Substitutions in a nanobody against a NusG-like domain

The target is a NusG-like N-terminal domain-containing protein from Alphaproteobacteria, possibly just one domain of it. Every structure and outcome here is a computed prediction, not a laboratory measurement.

Target sequence: MVVSSDTSKWYVVHCHSGFEKKVADAIMDEAKKVELEDFINEVSVPTQAVVEVRRGVRVNSEKKFFPGYVLVKMVMNDDTWHLVRDIPKVSNF

Starting nanobody: QVQLQESGGGLVQAGGSLRLSCAASGSSLSLYIVGWYRQAPGKEREFVAGIIPGDITNYADSVKGRFTISRDNDTVYLQMNSLKPEDTAVYYCAAADPGLMGRGRGFAYWGQGTQVTVSS

Predicted structure:
């Protein structure tokens, strides 16, 4: 059995607190610009969104589950690594 | 399909400790966002603790310093120390793929719960 090992996995990106959405957007925008969309699949800012429907009342609040962290589903290689590392406000990857 | 099973609940006196475990059948929890929630009778289910890939953790203010979430291979634990009567609740383990958490989709998988009762 020959296993192709080029699969996407979730990686943790540490960034300046308060910049999670900006970093997430920048990762995807830059991936599009340099044509790495096939290797950088998703970004996620884990939030504790309390969306409850109680007798017709919807309560919406957004609280970051993990301030300062962005999750990225991507194939790890030199190009994707550098793309993420070079995004403004990324502290560690 | 992931099915979660909590264990470790029980009756304990105030000030005591319990360790809850959450294990998955048919899959590993190592790549999931995993959370512990609790629900006391007549109250809303509330967040207790969470862990993401890379073992980054977060806690509700009411349990900080007393509870520790951790992961060992495929099992997620909640160590509960200095228990108080107000910690009495059914504790639920929940899991989600990181992508599902991005837009408030919530956790995809929930256990049946384990009862924790703290007597005064």
């Amino acid at each position: 059995m020959v296993v192709s090992s080029d699969t996407s996995k979730w990686y943790v990106v540490h960034c300046h607190s308060g910049f999670e959405k900006k970093v997430a957007d920048a990762i995807m925008d830059e991936a599009k610009k340099v044509e790495l969309e096939d290797f950088i699949n998703e970004v996620s800012v884990p939030t504790q969104a309390v969306v409850e429907v109680r007798r017709g009342v919807r309560v919406n609040s957004e609280k970051k589950f993990f301030p300062g962290y962005v999750l990225v589903k991507m194939v790890m290689n030199d190009d994707t690594w550098h793309l993420v590392r070079d995004i403004p406000k990324v502290s560690n990857f | 399909q992931v099915q979660l099973q909590e264990s470790g609940g029980g009756l304990v006196q105030a000030g005591g400790s319990l360790r809850l475990s959450c294990a998955a059948s048919g899959s590993s929890l190592s790549l999931y966002i995993v959370g512990w929630y609790r629900q006391a009778p007549g109250k809303e289910r509330e967040f207790v603790a969470g862990i993401i890939p890379g073992d980054i953790t977060n806690y509700a203010d009411s349990v900080k310093g007393r509870f520790t979430i951790s992961r060992d291979n495929d099992t997620v634990y909640l160590q509960m120390n200095s228990l108080k009567p107000e910690d009495t609740a059914v504790y639920y383990c929940a899991a989600a793929d990181p992508g599902l958490m991005g837009r408030g989709r919530g956790f995809a998988y929930w256990g049946q719960g384990t009862q924790v009762t703290v007597s005064s």

Residues are numbered sequentially along each chain, without an antibody numbering scheme. The starting design gathers around two aromatic residues in a target loop, F65 and F66. Binder I33 (CDR1), F47 (framework), M101 and F107 (both CDR3) rest against F65, and I33 also meets target P46. In CDR2, I52, I56 and N58 lie against target F66, with I56 reaching Y69 and N58 hydrogen bonding to the backbone of F65. CDR3's P98 contacts target W10 and L71 and makes a backbone hydrogen bond to S44.

The first round substitutes M to L at position 101, where the methionine rests on target F65. Applied to this binder, it yields a predicted affinity about equal to the starting design's. Leucine keeps F65 and adds target P46, while binder I56 loses target F66. Either hydrophobic side chain seems to serve, and the starting design remains the running best.

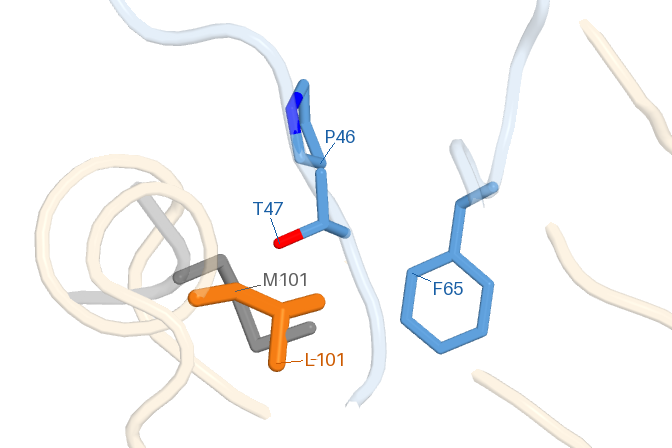
M to L at position 101 near target P46, T47 and F65, with the old side chain gray, the new one orange and target residues blue. Each close-up shows one of several predicted models, with close polar atoms joined by dashes; some don't hold up in repeat predictions, and the text doesn't count them.

Next come I to Y at position 52 and I to V at position 56. Both isoleucines touch target F66, and I56 also touches Y69. Seemingly, this variant's computed affinity is higher, and it becomes the running best. Y52 spreads across target V12, P46, F65, F66 and L71, while V56 keeps F66 and Y69 and adds V12. Binder M101 gains a backbone-to-backbone hydrogen bond with target T47. The aromatic ring plausibly covers this hydrophobic patch more fully, though neither substitution can be credited alone.

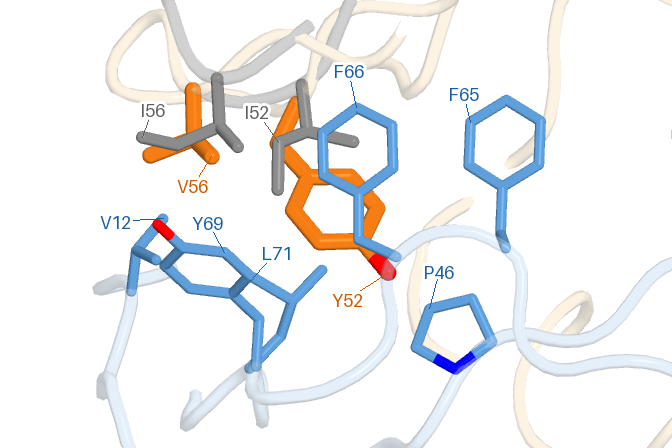
I to Y at position 52 and I to V at position 56, with target V12, P46, F65, F66, Y69 and L71.

The third round pairs T to M at position 57 with G to S at position 99. T57 grazes target F66, and G99 lightly brushes W10, E42 and S44. Swapped into the running best, the pair impairs predicted binding. No reliable pose emerges, and this round alone cannot separate the two.

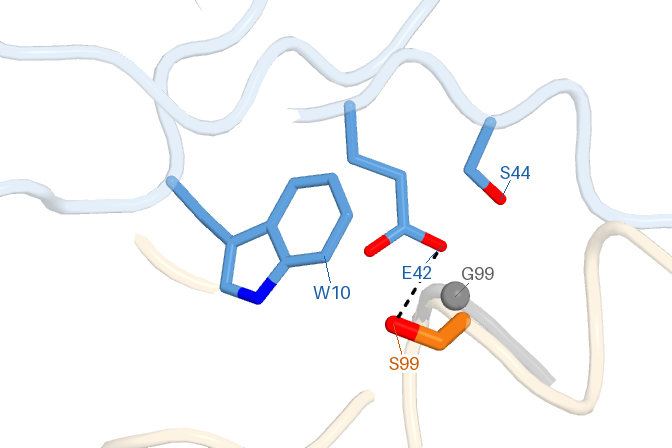
G to S at position 99, with target W10, E42 and S44.

The fourth combines N to Q at position 58 with M to G at position 101. N58 bonds to the target's F65 backbone and touches F66; M101 contacts P46 and F65 and bonds to T47. Checked in silico, this looks like a large downgrade, with the binder's placement uncertain. A longer amide may misplace the hydrogen bond, and glycine removes a hydrophobic side chain; either could be responsible.

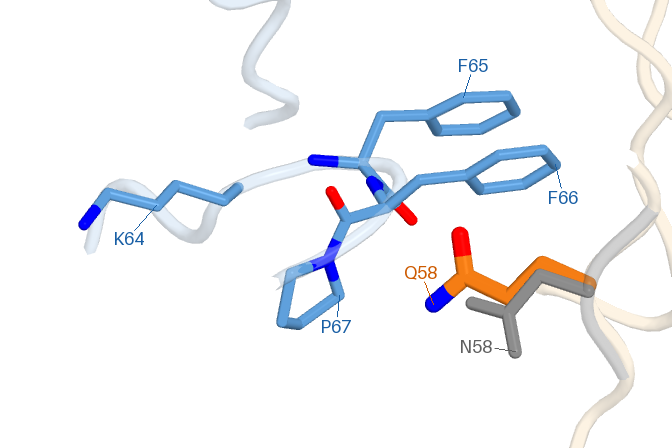
N to Q at position 58, laid onto the earlier pose, with target K64, F65, F66 and P67.

T to M at position 57, at the fringe of target F66, now comes alone. Carrying it, the binder is predicted to bind like the running best, which stays. Methionine also only grazes F66, and binder P53 picks up target W10. This suggests that the third round's loss came from serine at 99, or from the combination.

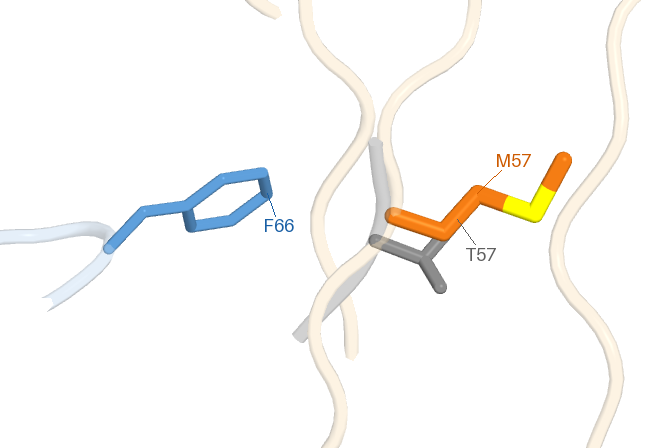
T to M at position 57, with target F66.

The sixth round makes P to L at position 98 and R to G at position 103. P98 sits on target W10 and L71 and bonds to S44, while R103 forms a salt bridge with E42. Provided both are present, the binder's hold is expected to loosen greatly, and no pose is trustworthy. Losing proline's rigidity or the charge pair could each unsettle CDR3.

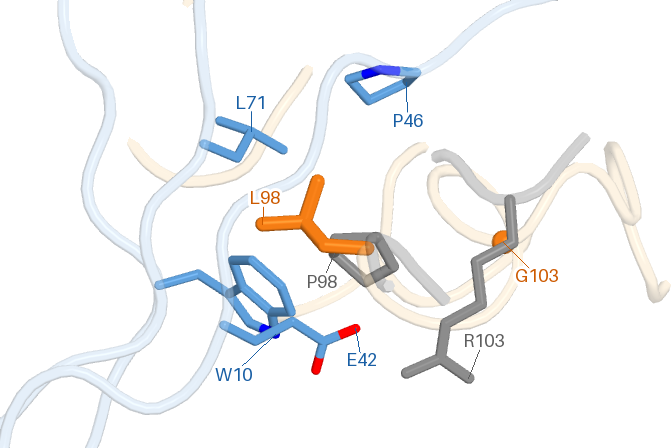
P to L at position 98 and R to G at position 103, laid onto the earlier pose, with target W10, E42, P46 and L71.

Then come Y to D at position 52, in the hydrophobic patch around target F66, and G to F at position 99, beside W10, E42 and S44. Together they yield a far looser predicted binder, without a dependable pose. Aspartate would put charge against nonpolar residues and phenylalanine could crowd CDR3, but their effects are not separated.

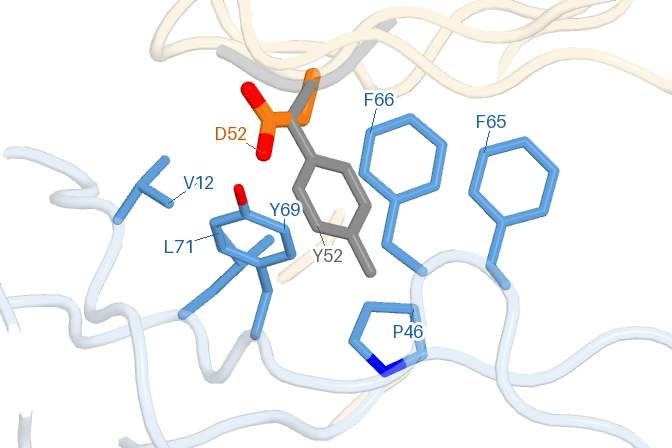
Y to D at position 52, laid onto the earlier pose, with target V12, P46, F65, F66, Y69 and L71.

The eighth round is L to S at position 100, a CDR3 residue with no consistent target contact. The variant's computed affinity appears about the same, so the running best stands. Serine makes no lasting contact either, which probably explains the indifference.

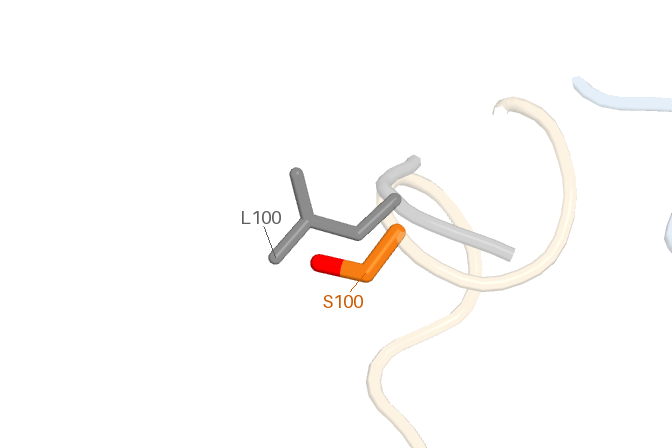
L to S at position 100, with no target residue close enough to draw.

The ninth is P to W at position 98, replacing the ring that lies against target W10 and L71. Swapped in alone, it severely impairs predicted binding and leaves the placement unresolved. Like the earlier leucine, tryptophan is larger and frees the backbone, so the site probably favors proline's compact, fixed shape.

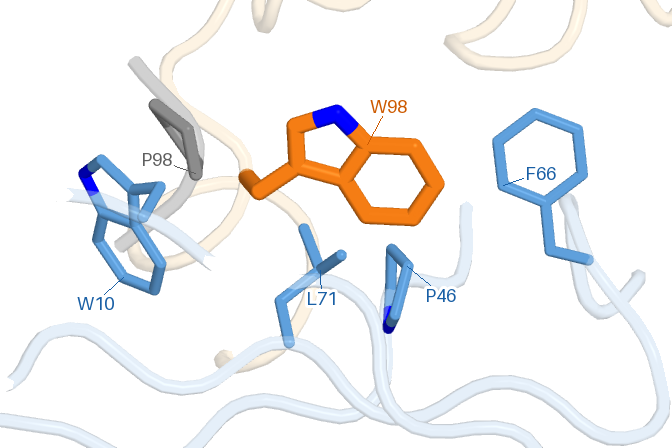
P to W at position 98, with target W10, P46, F66 and L71.

The tenth is Y to W at position 52, where tyrosine spans target V12, P46, F65, F66 and L71. In silico, it looks like a major downgrade, with no convincing pose. Being aromatic is apparently not enough, and the wider double ring may not fit.

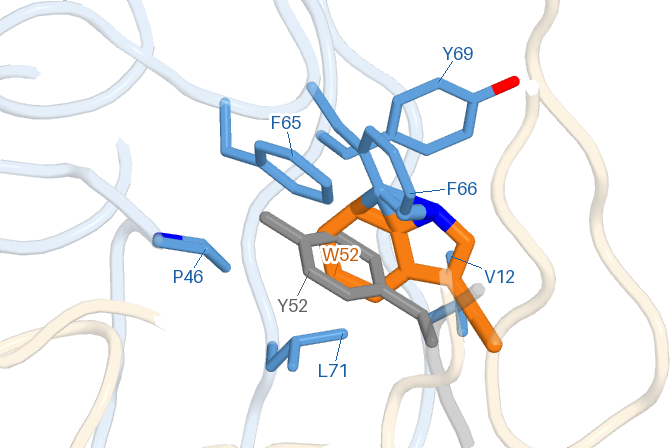
Y to W at position 52, with target V12, P46, F65, F66, Y69 and L71.

The next round joins G to L at position 99 with G to P at position 104. G99 skims target W10, E42 and S44, and G104 skims T47 and E62. Carrying both, the binder is modelled to bind far worse, with no settled pose. Every variant with a side chain at 99 has lost ground, though always alongside another substitution. Proline at 104 might also distort the loop.

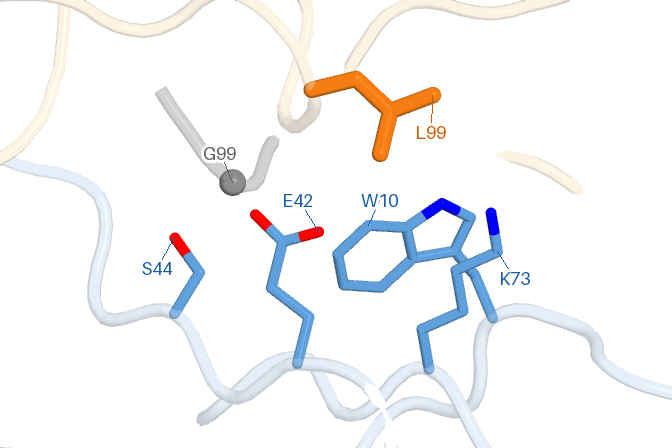
G to L at position 99, with target W10, E42, S44 and K73.

The twelfth round is G to N at position 102, whose backbone hydrogen bonds to target S44. With it present, the hold is predicted to loosen, and the pose becomes uncertain. Glycine probably permits a close approach or a backbone turn that asparagine hinders.

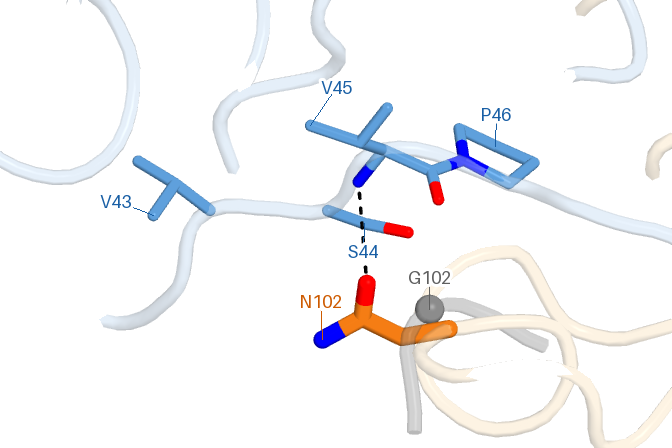
G to N at position 102, with target V43, S44, V45 and P46.

Y to W at position 52 returns, with N to I at position 58; both original residues touch target F66, and N58 bonds to the F65 backbone. The pair yields a much looser predicted binder that cannot be placed reliably. Isoleucine's side chain cannot make that bond, but tryptophan alone already causes a large loss, so little is learned about 58.

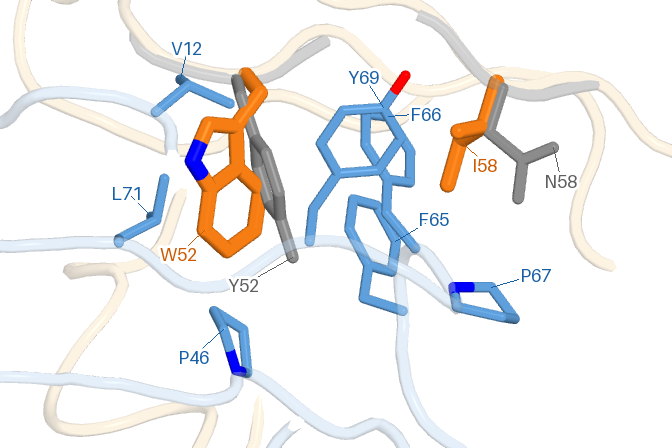
Y to W at position 52 and N to I at position 58, laid onto the earlier pose, with target V12, P46, F65, F66, P67, Y69 and L71.

The fourteenth round combines I to L at position 33 with N to T at position 58. I33 touches target P46, F65 and L71, and N58 holds the F65 backbone. The variant's computed affinity is seemingly much lower, and its pose is undetermined. Leucine branches differently and threonine may be too short for the hydrogen bond; either might matter.

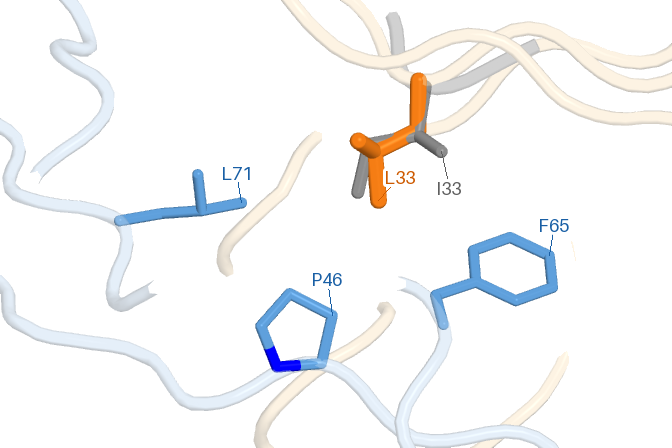
I to L at position 33, with target P46, F65 and L71.

The fifteenth is Y to R at position 52, again amid the target's hydrophobic patch. Swapped into the running best, it sharply impairs predicted binding, leaving no credible pose. Together with the aspartate and tryptophan variants, this suggests a site that wants an uncharged side chain of limited size.

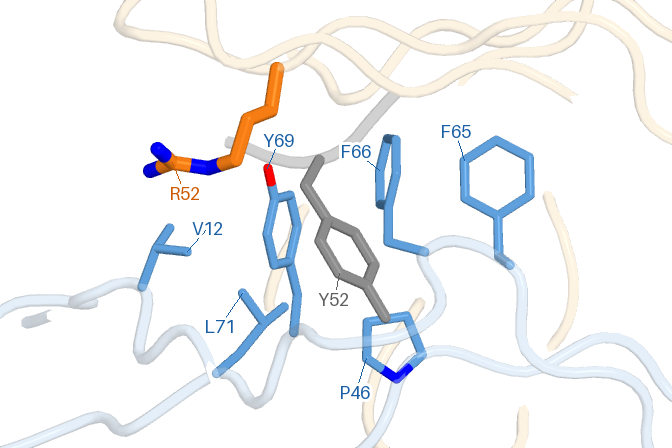
Y to R at position 52, with target V12, P46, F65, F66, Y69 and L71.

Next are G to M at position 50 and T to A at position 57, both in CDR2. G50 is marginally in contact with target F65 and F66, and T57 with F66. Checked in silico, the pair looks like a downgrade. M50 now presses on both rings, A57 still grazes F66, and binder P53 gains target W10. However, binder I33 loses target F65 and L71, and binder F47 loses F65. Methionine may displace its neighbors, though alanine's share is unknown.

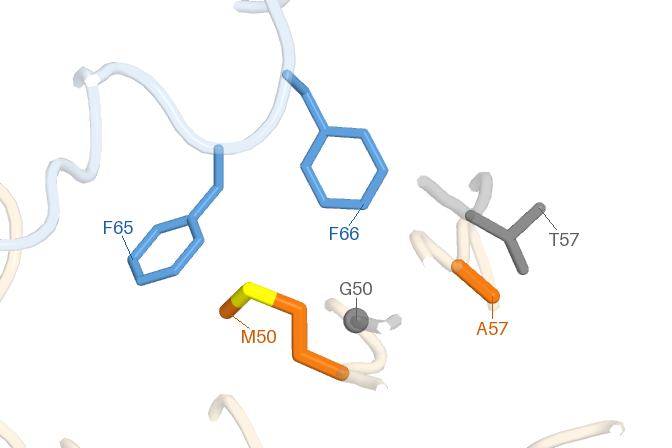
G to M at position 50 and T to A at position 57, with target F65 and F66.

The seventeenth round is P to L at position 53, a CDR2 residue just brushing target W10 and V12. Carrying it, the binder is predicted to bind far better, and it becomes the running best. Leucine itself only grazes V12. Binder I33 trades target L71 for F66, binder F47 gains Q48, and Y52 gives up P46 and F65. These contacts do not explain so large a gain; removing proline may let CDR2 settle differently.

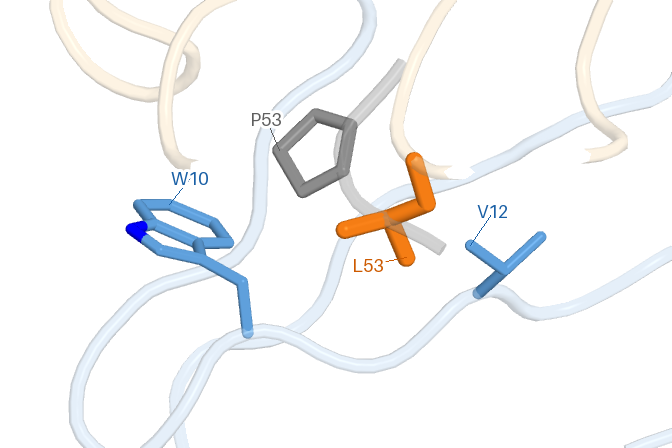
P to L at position 53, with target W10 and V12.

This design is the overall best, carrying I to Y at position 52, P to L at position 53 and I to V at position 56. Its predicted binding is far better than the starting design's, and its interface is modelled with confidence.

Final sequence: QVQLQESGGGLVQAGGSLRLSCAASGSSLSLYIVGWYRQAPGKEREFVAGIYLGDVTNYADSVKGRFTISRDNDTVYLQMNSLKPEDTAVYYCAAADPGLMGRGRGFAYWGQGTQVTVSS

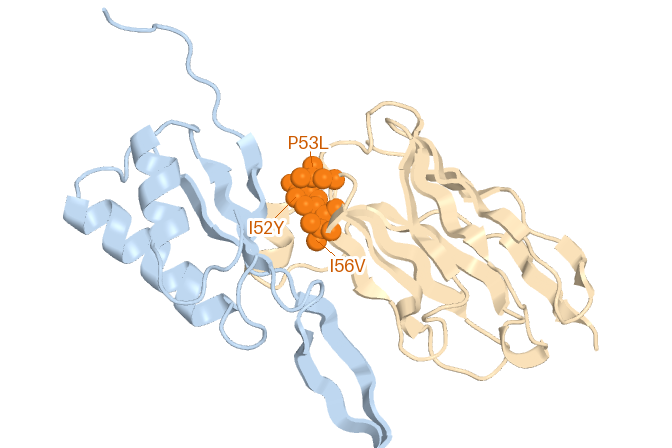
The final complex, with the target pale blue, the binder pale orange and side chains that differ from the start as orange spheres.

The predictions favor hydrophobic cover for target F65 and F66. Binder I33, F47, M101 and F107 surround F65, with leucine also acceptable at 101. Y52 and V56 cover F66 and V12, and leucine is preferred to proline at neighboring 53. Binder P98 supplies a compact ring against target W10.

Polar contacts frame this core, though most are not tested singly. Binder N58 bonds to the target's F65 backbone, the backbones of P98 and G102 to S44, and that of M101 to T47. Binder R103 pairs with target E42. From the framework, Y37 bonds to target Q48 and E44 pairs with target R58.

Binder positions 57 and 100 tolerate methionine and serine, respectively. The predictions disfavor charge or tryptophan at 52, bulk at 98 and asparagine at 102. On weaker evidence from paired substitutions, they also favor keeping I33, N58, R103 and the glycines at 50, 99 and 104.